User: The target is a STAS/SEC14 domain-containing protein from Hymenobacter: MQLPLPTLYFENKAGRLLEDPAGFLRAHWSEQERDELTFRALFNHMVQALRRHGWYRILIDQRQMRAFSTAEQQWIVQEWLPRAVTEGGYRFGAIVVSEDVFTRLATAYVTTSVQGLPLVYRTFTEEAAAVAWLRQQ

The starting design is a 74-residue minibinder: EDEFAEYFSPENAPRYYKYFKAHYGDLDAFLEEIYEAYAKRYNGSKPSRKLLRKARRRVERLRRYFEFYAALGL

Where do they meet?

Advisor: Mainly along the target helix bearing Val101, Phe102, Leu105, Ala108 and Tyr109. Binder helices 1 to 3 cover this hydrophobic patch, with salt bridges to the target's Asp100 and Arg104 alongside. All structures and binding effects here are computed predictions that would need testing by experiment.

User: What does F30N/E33R do?

Advisor: In binder helix 3, Phe30 grazes target Val101 and Leu105, while Glu33 rests on Val101 and pairs with Arg104. The variant ranks far lower than the start and has no reliable pose. Repulsion from Arg104 or the loss of hydrophobic bulk could each be responsible.

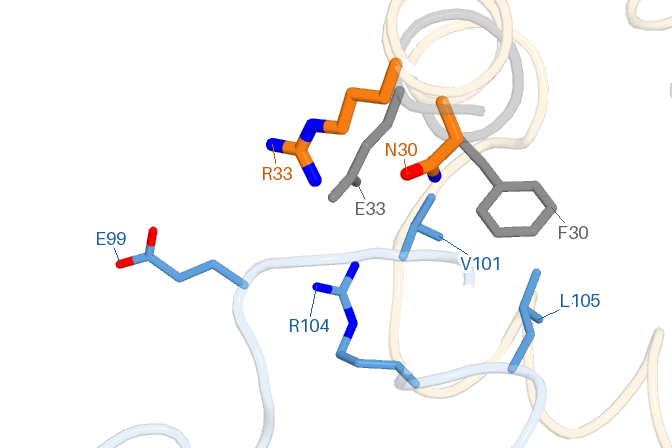
F30N/E33R laid onto the earlier pose near target Val101, Arg104 and Leu105, with old side chains gray, new ones orange and target residues blue. These views use one predicted model apiece and draw its polar contacts as dashes; the text goes by what most predictions agree on, which may be fewer bonds.

User: How about R41L?

Advisor: Binder Arg41, also in helix 3, forms a salt bridge with target Asp100. Leucine is predicted to impair binding severely, and the complex cannot be modelled with confidence. The charge pair, which leucine cannot make, probably helps anchor this helix.

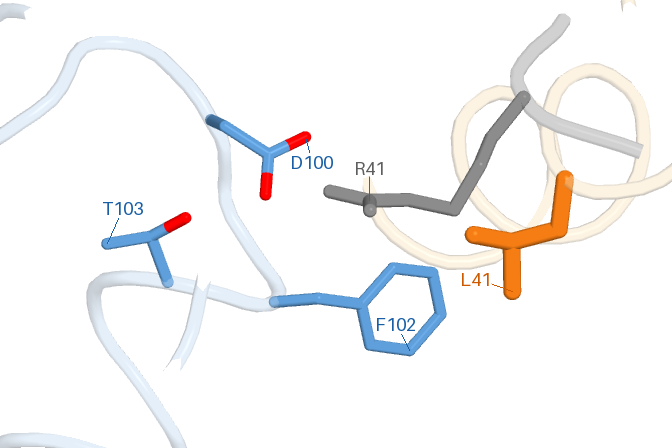
R41L beside target Asp100, Phe102 and Thr103.

User: And A37L?

Advisor: Ala37 in binder helix 3 lies against target Phe102. This mutation is predicted to be very damaging, leaving no dependable pose. A methyl group may be all that fits so close to the ring.

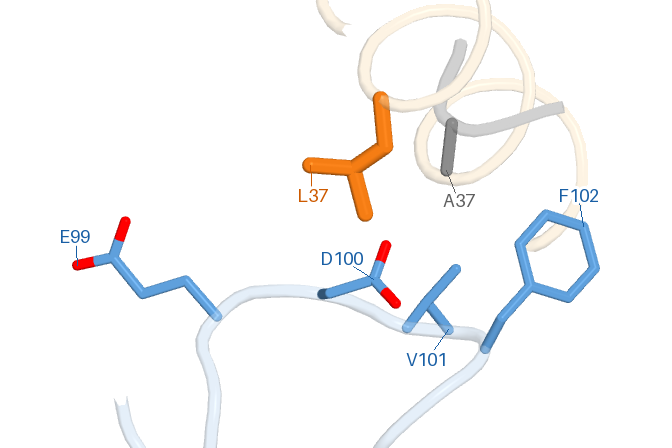
A37L with target Asp100, Val101 and Phe102.

User: What happens with N12Y/R15F?

Advisor: Both sit in binder helix 2. Asn12 has no steady target contact, while Arg15 touches target Tyr109 and hydrogen-bonds to the Leu105 backbone. The variant ranks higher and becomes the current lead. Tyr12 meets target Thr70 and Tyr109 and hydrogen-bonds to Gln74, and Phe15 lies against Tyr109 and Thr112. The rings plausibly bury more surface around Tyr109, though this comparison cannot divide the credit.

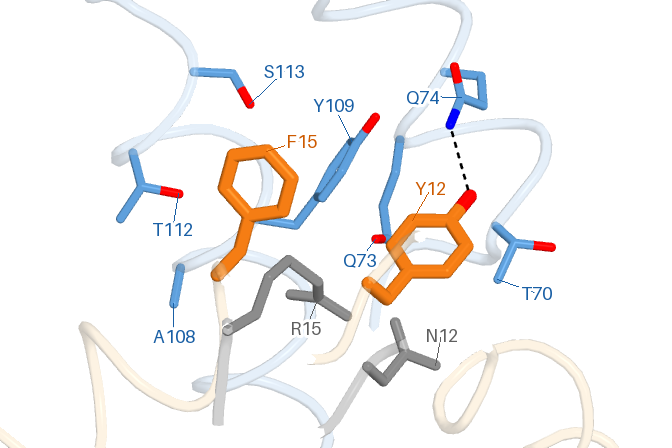
N12Y/R15F among target Thr70, Gln74, Tyr109 and Thr112.

User: What about Y38I?

Advisor: Tyr38 in binder helix 3 contacts target Phe102. Isoleucine is predicted to be tolerated, with no clear gain, so the lead keeps tyrosine. Ile38 still reaches Phe102, and binder Phe15 picks up target Leu105. Hydrophobic contact seems to suffice at position 38 without a ring or hydroxyl.

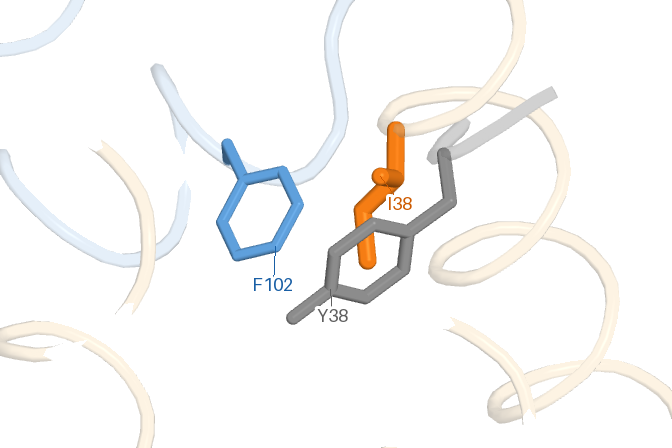
Y38I next to target Phe102.

User: How does F30W fare?

Advisor: In the current lead, binder Phe30 rests against target Leu105. With tryptophan, the design is predicted to bind far more weakly, and its placement is uncertain. The larger ring may disturb packing that phenylalanine fits well.

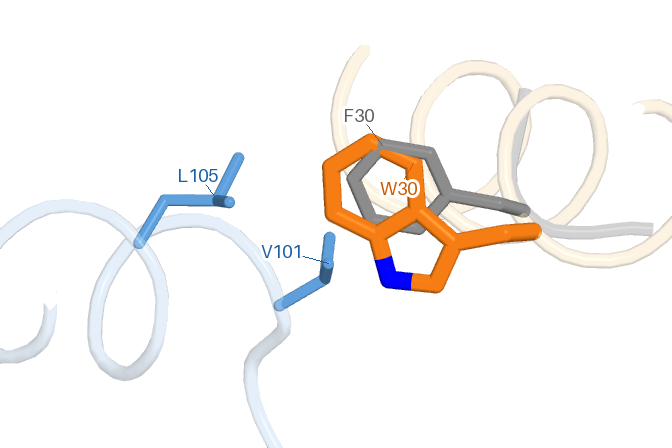
F30W laid onto the earlier pose near target Val101 and Leu105.

User: And I34L?

Advisor: From binder helix 3, Ile34 touches target Val101, Phe102 and Leu105. The variant ranks about level with the lead and is not carried forward. Leu34 keeps Val101 and Phe102 but loses Leu105, suggesting that an equally large aliphatic side chain does the essential job.

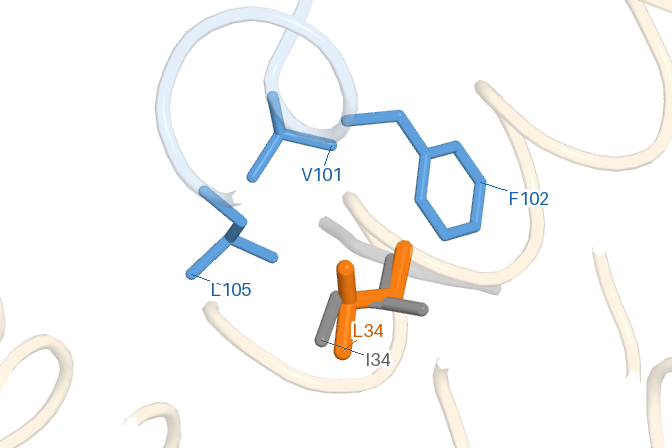
I34L with target Val101, Phe102 and Leu105.

User: What does Y16V do?

Advisor: Tyr16 in binder helix 2 sits against target Leu105. Valine is predicted to improve binding greatly, making this the current lead. Val16 only brushes Leu105, which binder Phe15 now contacts. Meanwhile, binder Tyr7 loses a hydrogen bond to the target's Phe68 backbone, and Tyr12 loses target Thr70 and Gln74. A smaller residue might let helix 2 settle better, but the contacts do not explain so large a gain.

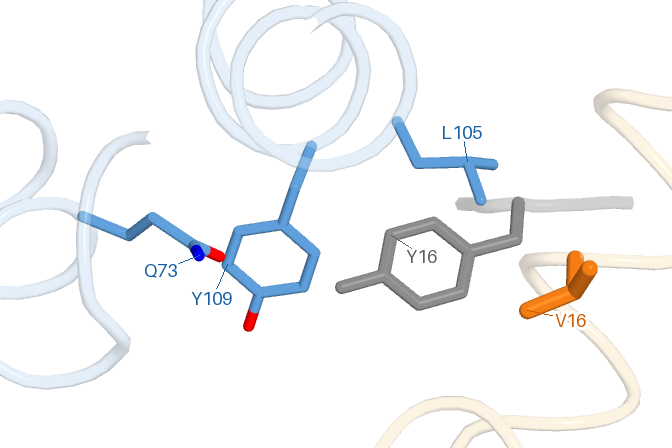
Y16V near target Gln73, Leu105 and Tyr109.

User: How about F8L/R41P?

Advisor: Phe8 in binder helix 1 touches target Phe102, and Arg41 pairs with target Asp100. The variant ranks lower than the lead. Neither new residue keeps a steady target contact, although binder Val16 closes on Leu105. The missing ring, the missing salt bridge and proline's tendency to disrupt helices could all contribute.

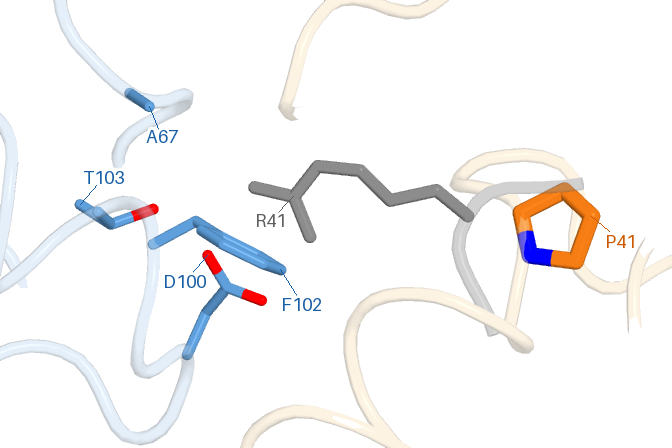
R41P beside target Asp100, Phe102 and Thr103.

User: What if F15R restores the original arginine?

Advisor: Binder Phe15 now spans target Leu105, Ala108 and Tyr109. The reversal is predicted to impair binding, so phenylalanine stays. Arg15 retains only Tyr109, while binder Val16 gains firmer contact with Leu105. This isolates a benefit of Phe15 in the current lead, probably from covering the nonpolar helix face more fully.

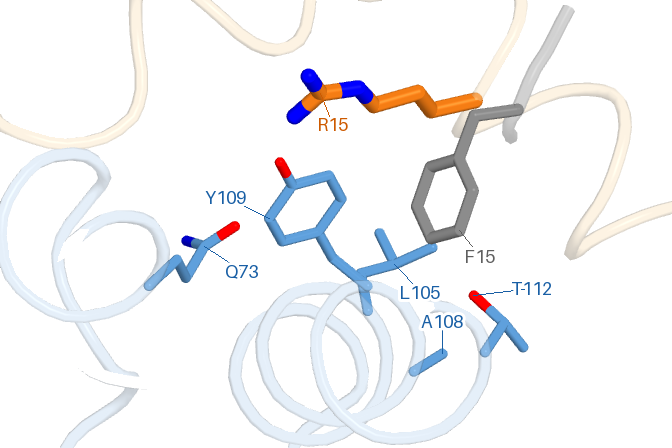
F15R with target Leu105, Ala108 and Tyr109.

User: And F15W/Y38W?

Advisor: Binder Phe15 covers that same patch, and Tyr38 meets target Phe102. Together these mutations rank far lower. Yet both tryptophans preserve those contacts, and Trp15 adds a hydrogen bond to target Thr112, so the contacts leave the drop unexplained. Strain from extra bulk at either position is one possibility.

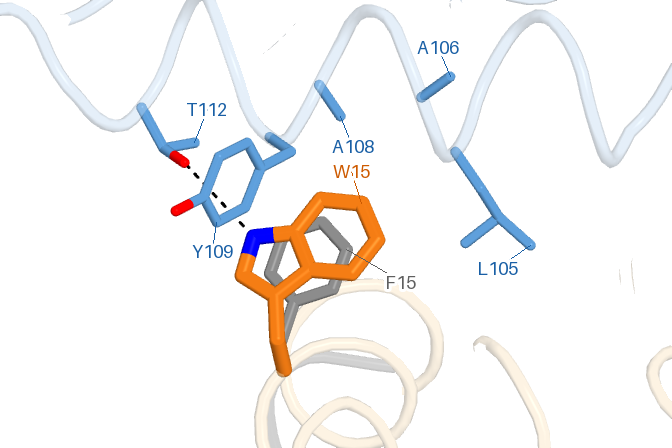
F15W near target Leu105, Ala108, Tyr109 and Thr112.

User: What is predicted for F30H?

Advisor: In this lead, binder Phe30 only skims target Val101. Histidine is predicted to be highly damaging, and no trustworthy pose emerges. Since both a larger ring and a smaller, more polar one fare badly despite so little target contact, Phe30 may support the binder's own fold.

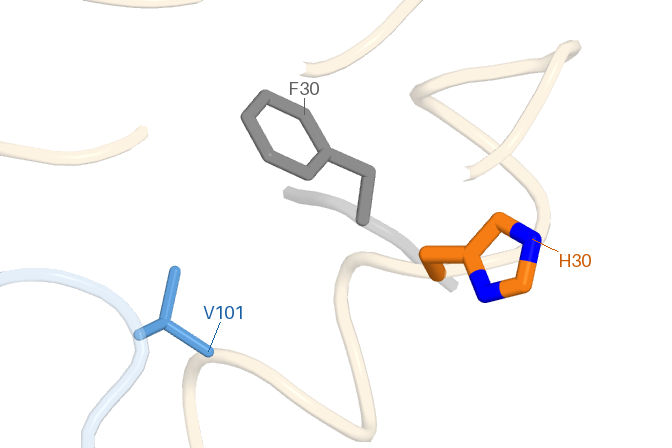
F30H next to target Val101.

User: What about F8I/Y19D?

Advisor: Binder Phe8 contacts target Phe102. Tyr19, in binder helix 2, hydrogen-bonds to target Arg104 and lies over Leu105 and Ala108. The variant is predicted to bind much more weakly and cannot be placed reliably. Aspartate is probably too short and polar to replace tyrosine here, but losing the Phe8 ring may matter too.

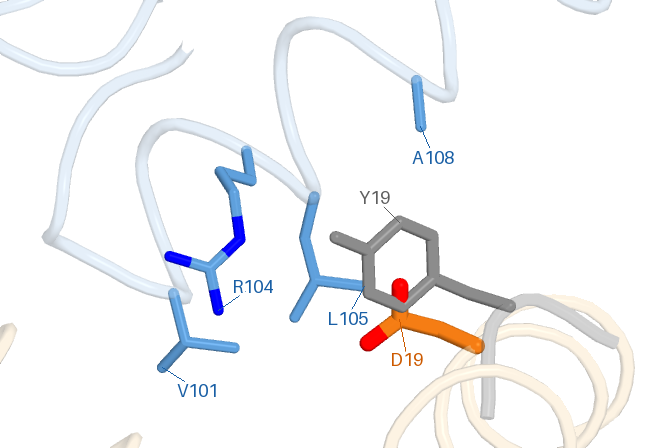
Y19D laid onto the earlier pose by target Arg104, Leu105 and Ala108.

User: How does E6G compare?

Advisor: Glu6 in binder helix 1 makes only glancing contact with target Thr70 in the lead. Glycine is predicted to be advantageous, and this becomes the current lead. Gly6 itself hardly touches Thr70, but binder Tyr7 and Tyr12 now rest against that residue, and Tyr7 regains its hydrogen bond to the target's Phe68 backbone. Removing the side chain may let these tyrosines approach more closely.

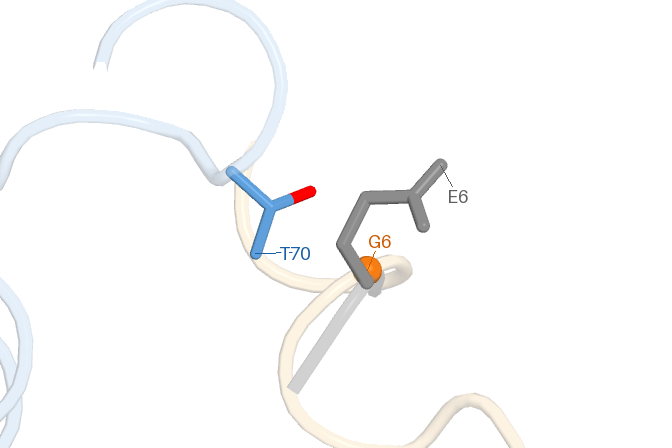
E6G near target Thr70, with the old binder laid onto the new pose.

User: And G6E/E33Y?

Advisor: Binder Gly6 grazes target Thr70, while Glu33 touches Val101 and forms the salt bridge with Arg104. This pair ranks far below the lead. Glu6 contacts Thr70, and Tyr33 keeps Val101 and hydrogen-bonds to the target's Glu99 backbone. However, the salt bridge is gone, binder Tyr19 lets go of Arg104, and Tyr7 leaves Thr70. Disruption around Arg104 likely adds to the cost of undoing E6G.

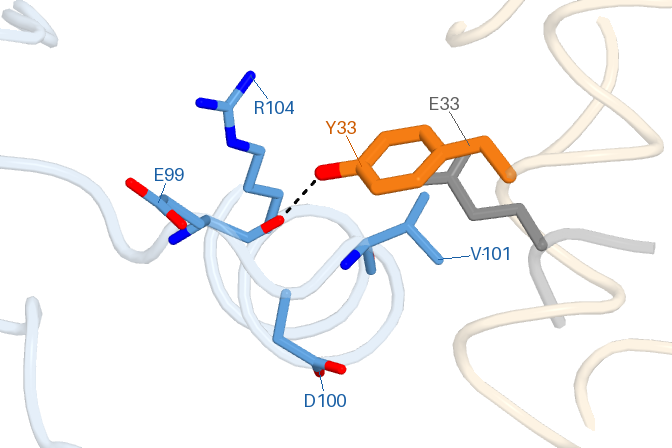
E33Y among target Glu99, Val101 and Arg104.

User: What does I34V do?

Advisor: Binder Ile34 now lies against target Val101 and Phe102. Shortening it is predicted to impair binding. Val34 touches both still, but binder Tyr7 and Tyr12 lose target Thr70, and Tyr7 loses its bond to the Phe68 backbone. Given that leucine is tolerated, side-chain volume here may set how the whole binder sits.

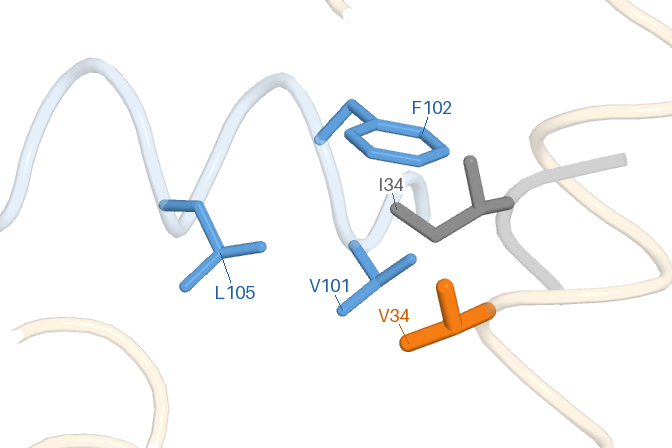
I34V with target Val101, Phe102 and Leu105.

User: How about R61K?

Advisor: Arg61 in binder helix 4 has no lasting contact with the target. The mutation is predicted to be neutral, and the lead is unchanged. Lys61 also stays off the interface and keeps the positive charge, which probably explains the lack of effect.

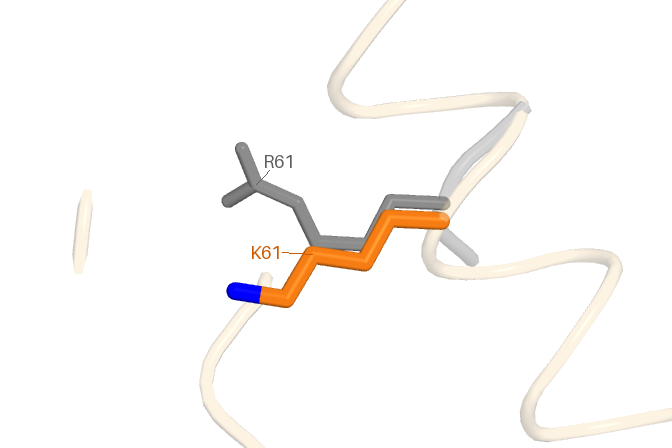
R61K, with no target residue close enough to be drawn.

User: What happens with Y7T?

Advisor: Tyr7 in binder helix 1 touches target Thr70, Phe102 and Leu105, and hydrogen-bonds to Gln73 and the backbones of Phe68 and Phe102. The threonine variant is predicted to bind far more weakly. Thr7 keeps only the packing against Phe102. Binder Tyr12 also loses its packing against target Thr70 and Gln73, as does Tyr19 against Arg104. Threonine seems too short to bridge these two parts of the site.

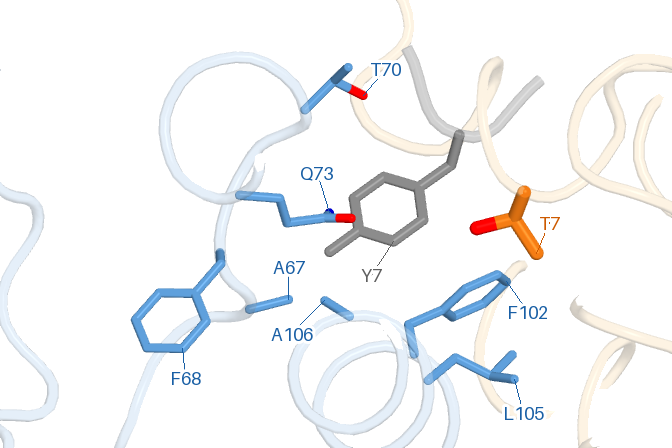
Y7T among target Phe68, Thr70, Gln73, Phe102 and Leu105.

User: Which design ranks highest overall?

Advisor: The one carrying E6G/N12Y/R15F/Y16V, which ranks far higher than the start and has a confidently predicted interface. Its sequence is: EDEFAGYFSPEYAPFVYKYFKAHYGDLDAFLEEIYEAYAKRYNGSKPSRKLLRKARRRVERLRRYFEFYAALGL

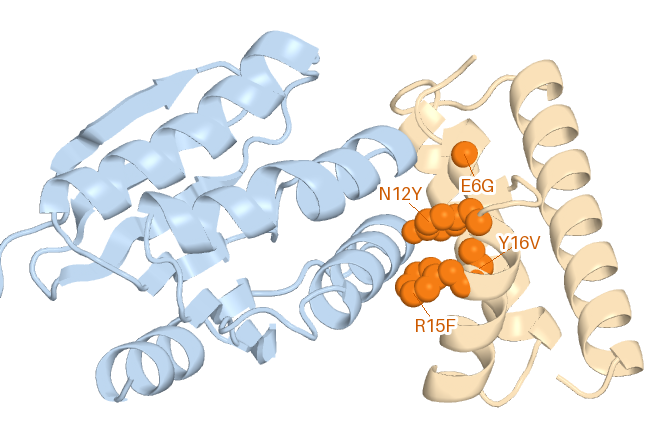
The whole final complex, with the target pale blue, the binder pale orange and side chains that differ from the start as orange spheres.

User: So what does this target want from a binder?

Advisor: The predictions favor a closely fitted hydrophobic surface around target Val101 and Phe102. On the binder, that means Phe4 and Phe8, a small Ala37, isoleucine or leucine at 34, and tyrosine or isoleucine at 38. Along target Leu105, Ala108 and Tyr109, they favor binder Phe15 beside a compact Val16.

Toward target Thr70 and Gln73, the preferred arrangement is binder Tyr7 with glycine before it. Tyr12 joins in, though its contribution is never isolated. At the charged edge, the best-ranked design pairs binder Arg41 with target Asp100, and holds target Arg104 with binder Glu33, Tyr19 and Tyr24.

The predictions argue against replacing binder Phe30, enlarging Ala37, keeping a bulky tyrosine at 16, shortening Tyr7 or Ile34, and removing the charge at 41. Replacing Phe8, Tyr19 or Glu33, or putting tryptophan at 15 and 38, also looks unfavorable, although that evidence comes only from paired mutations.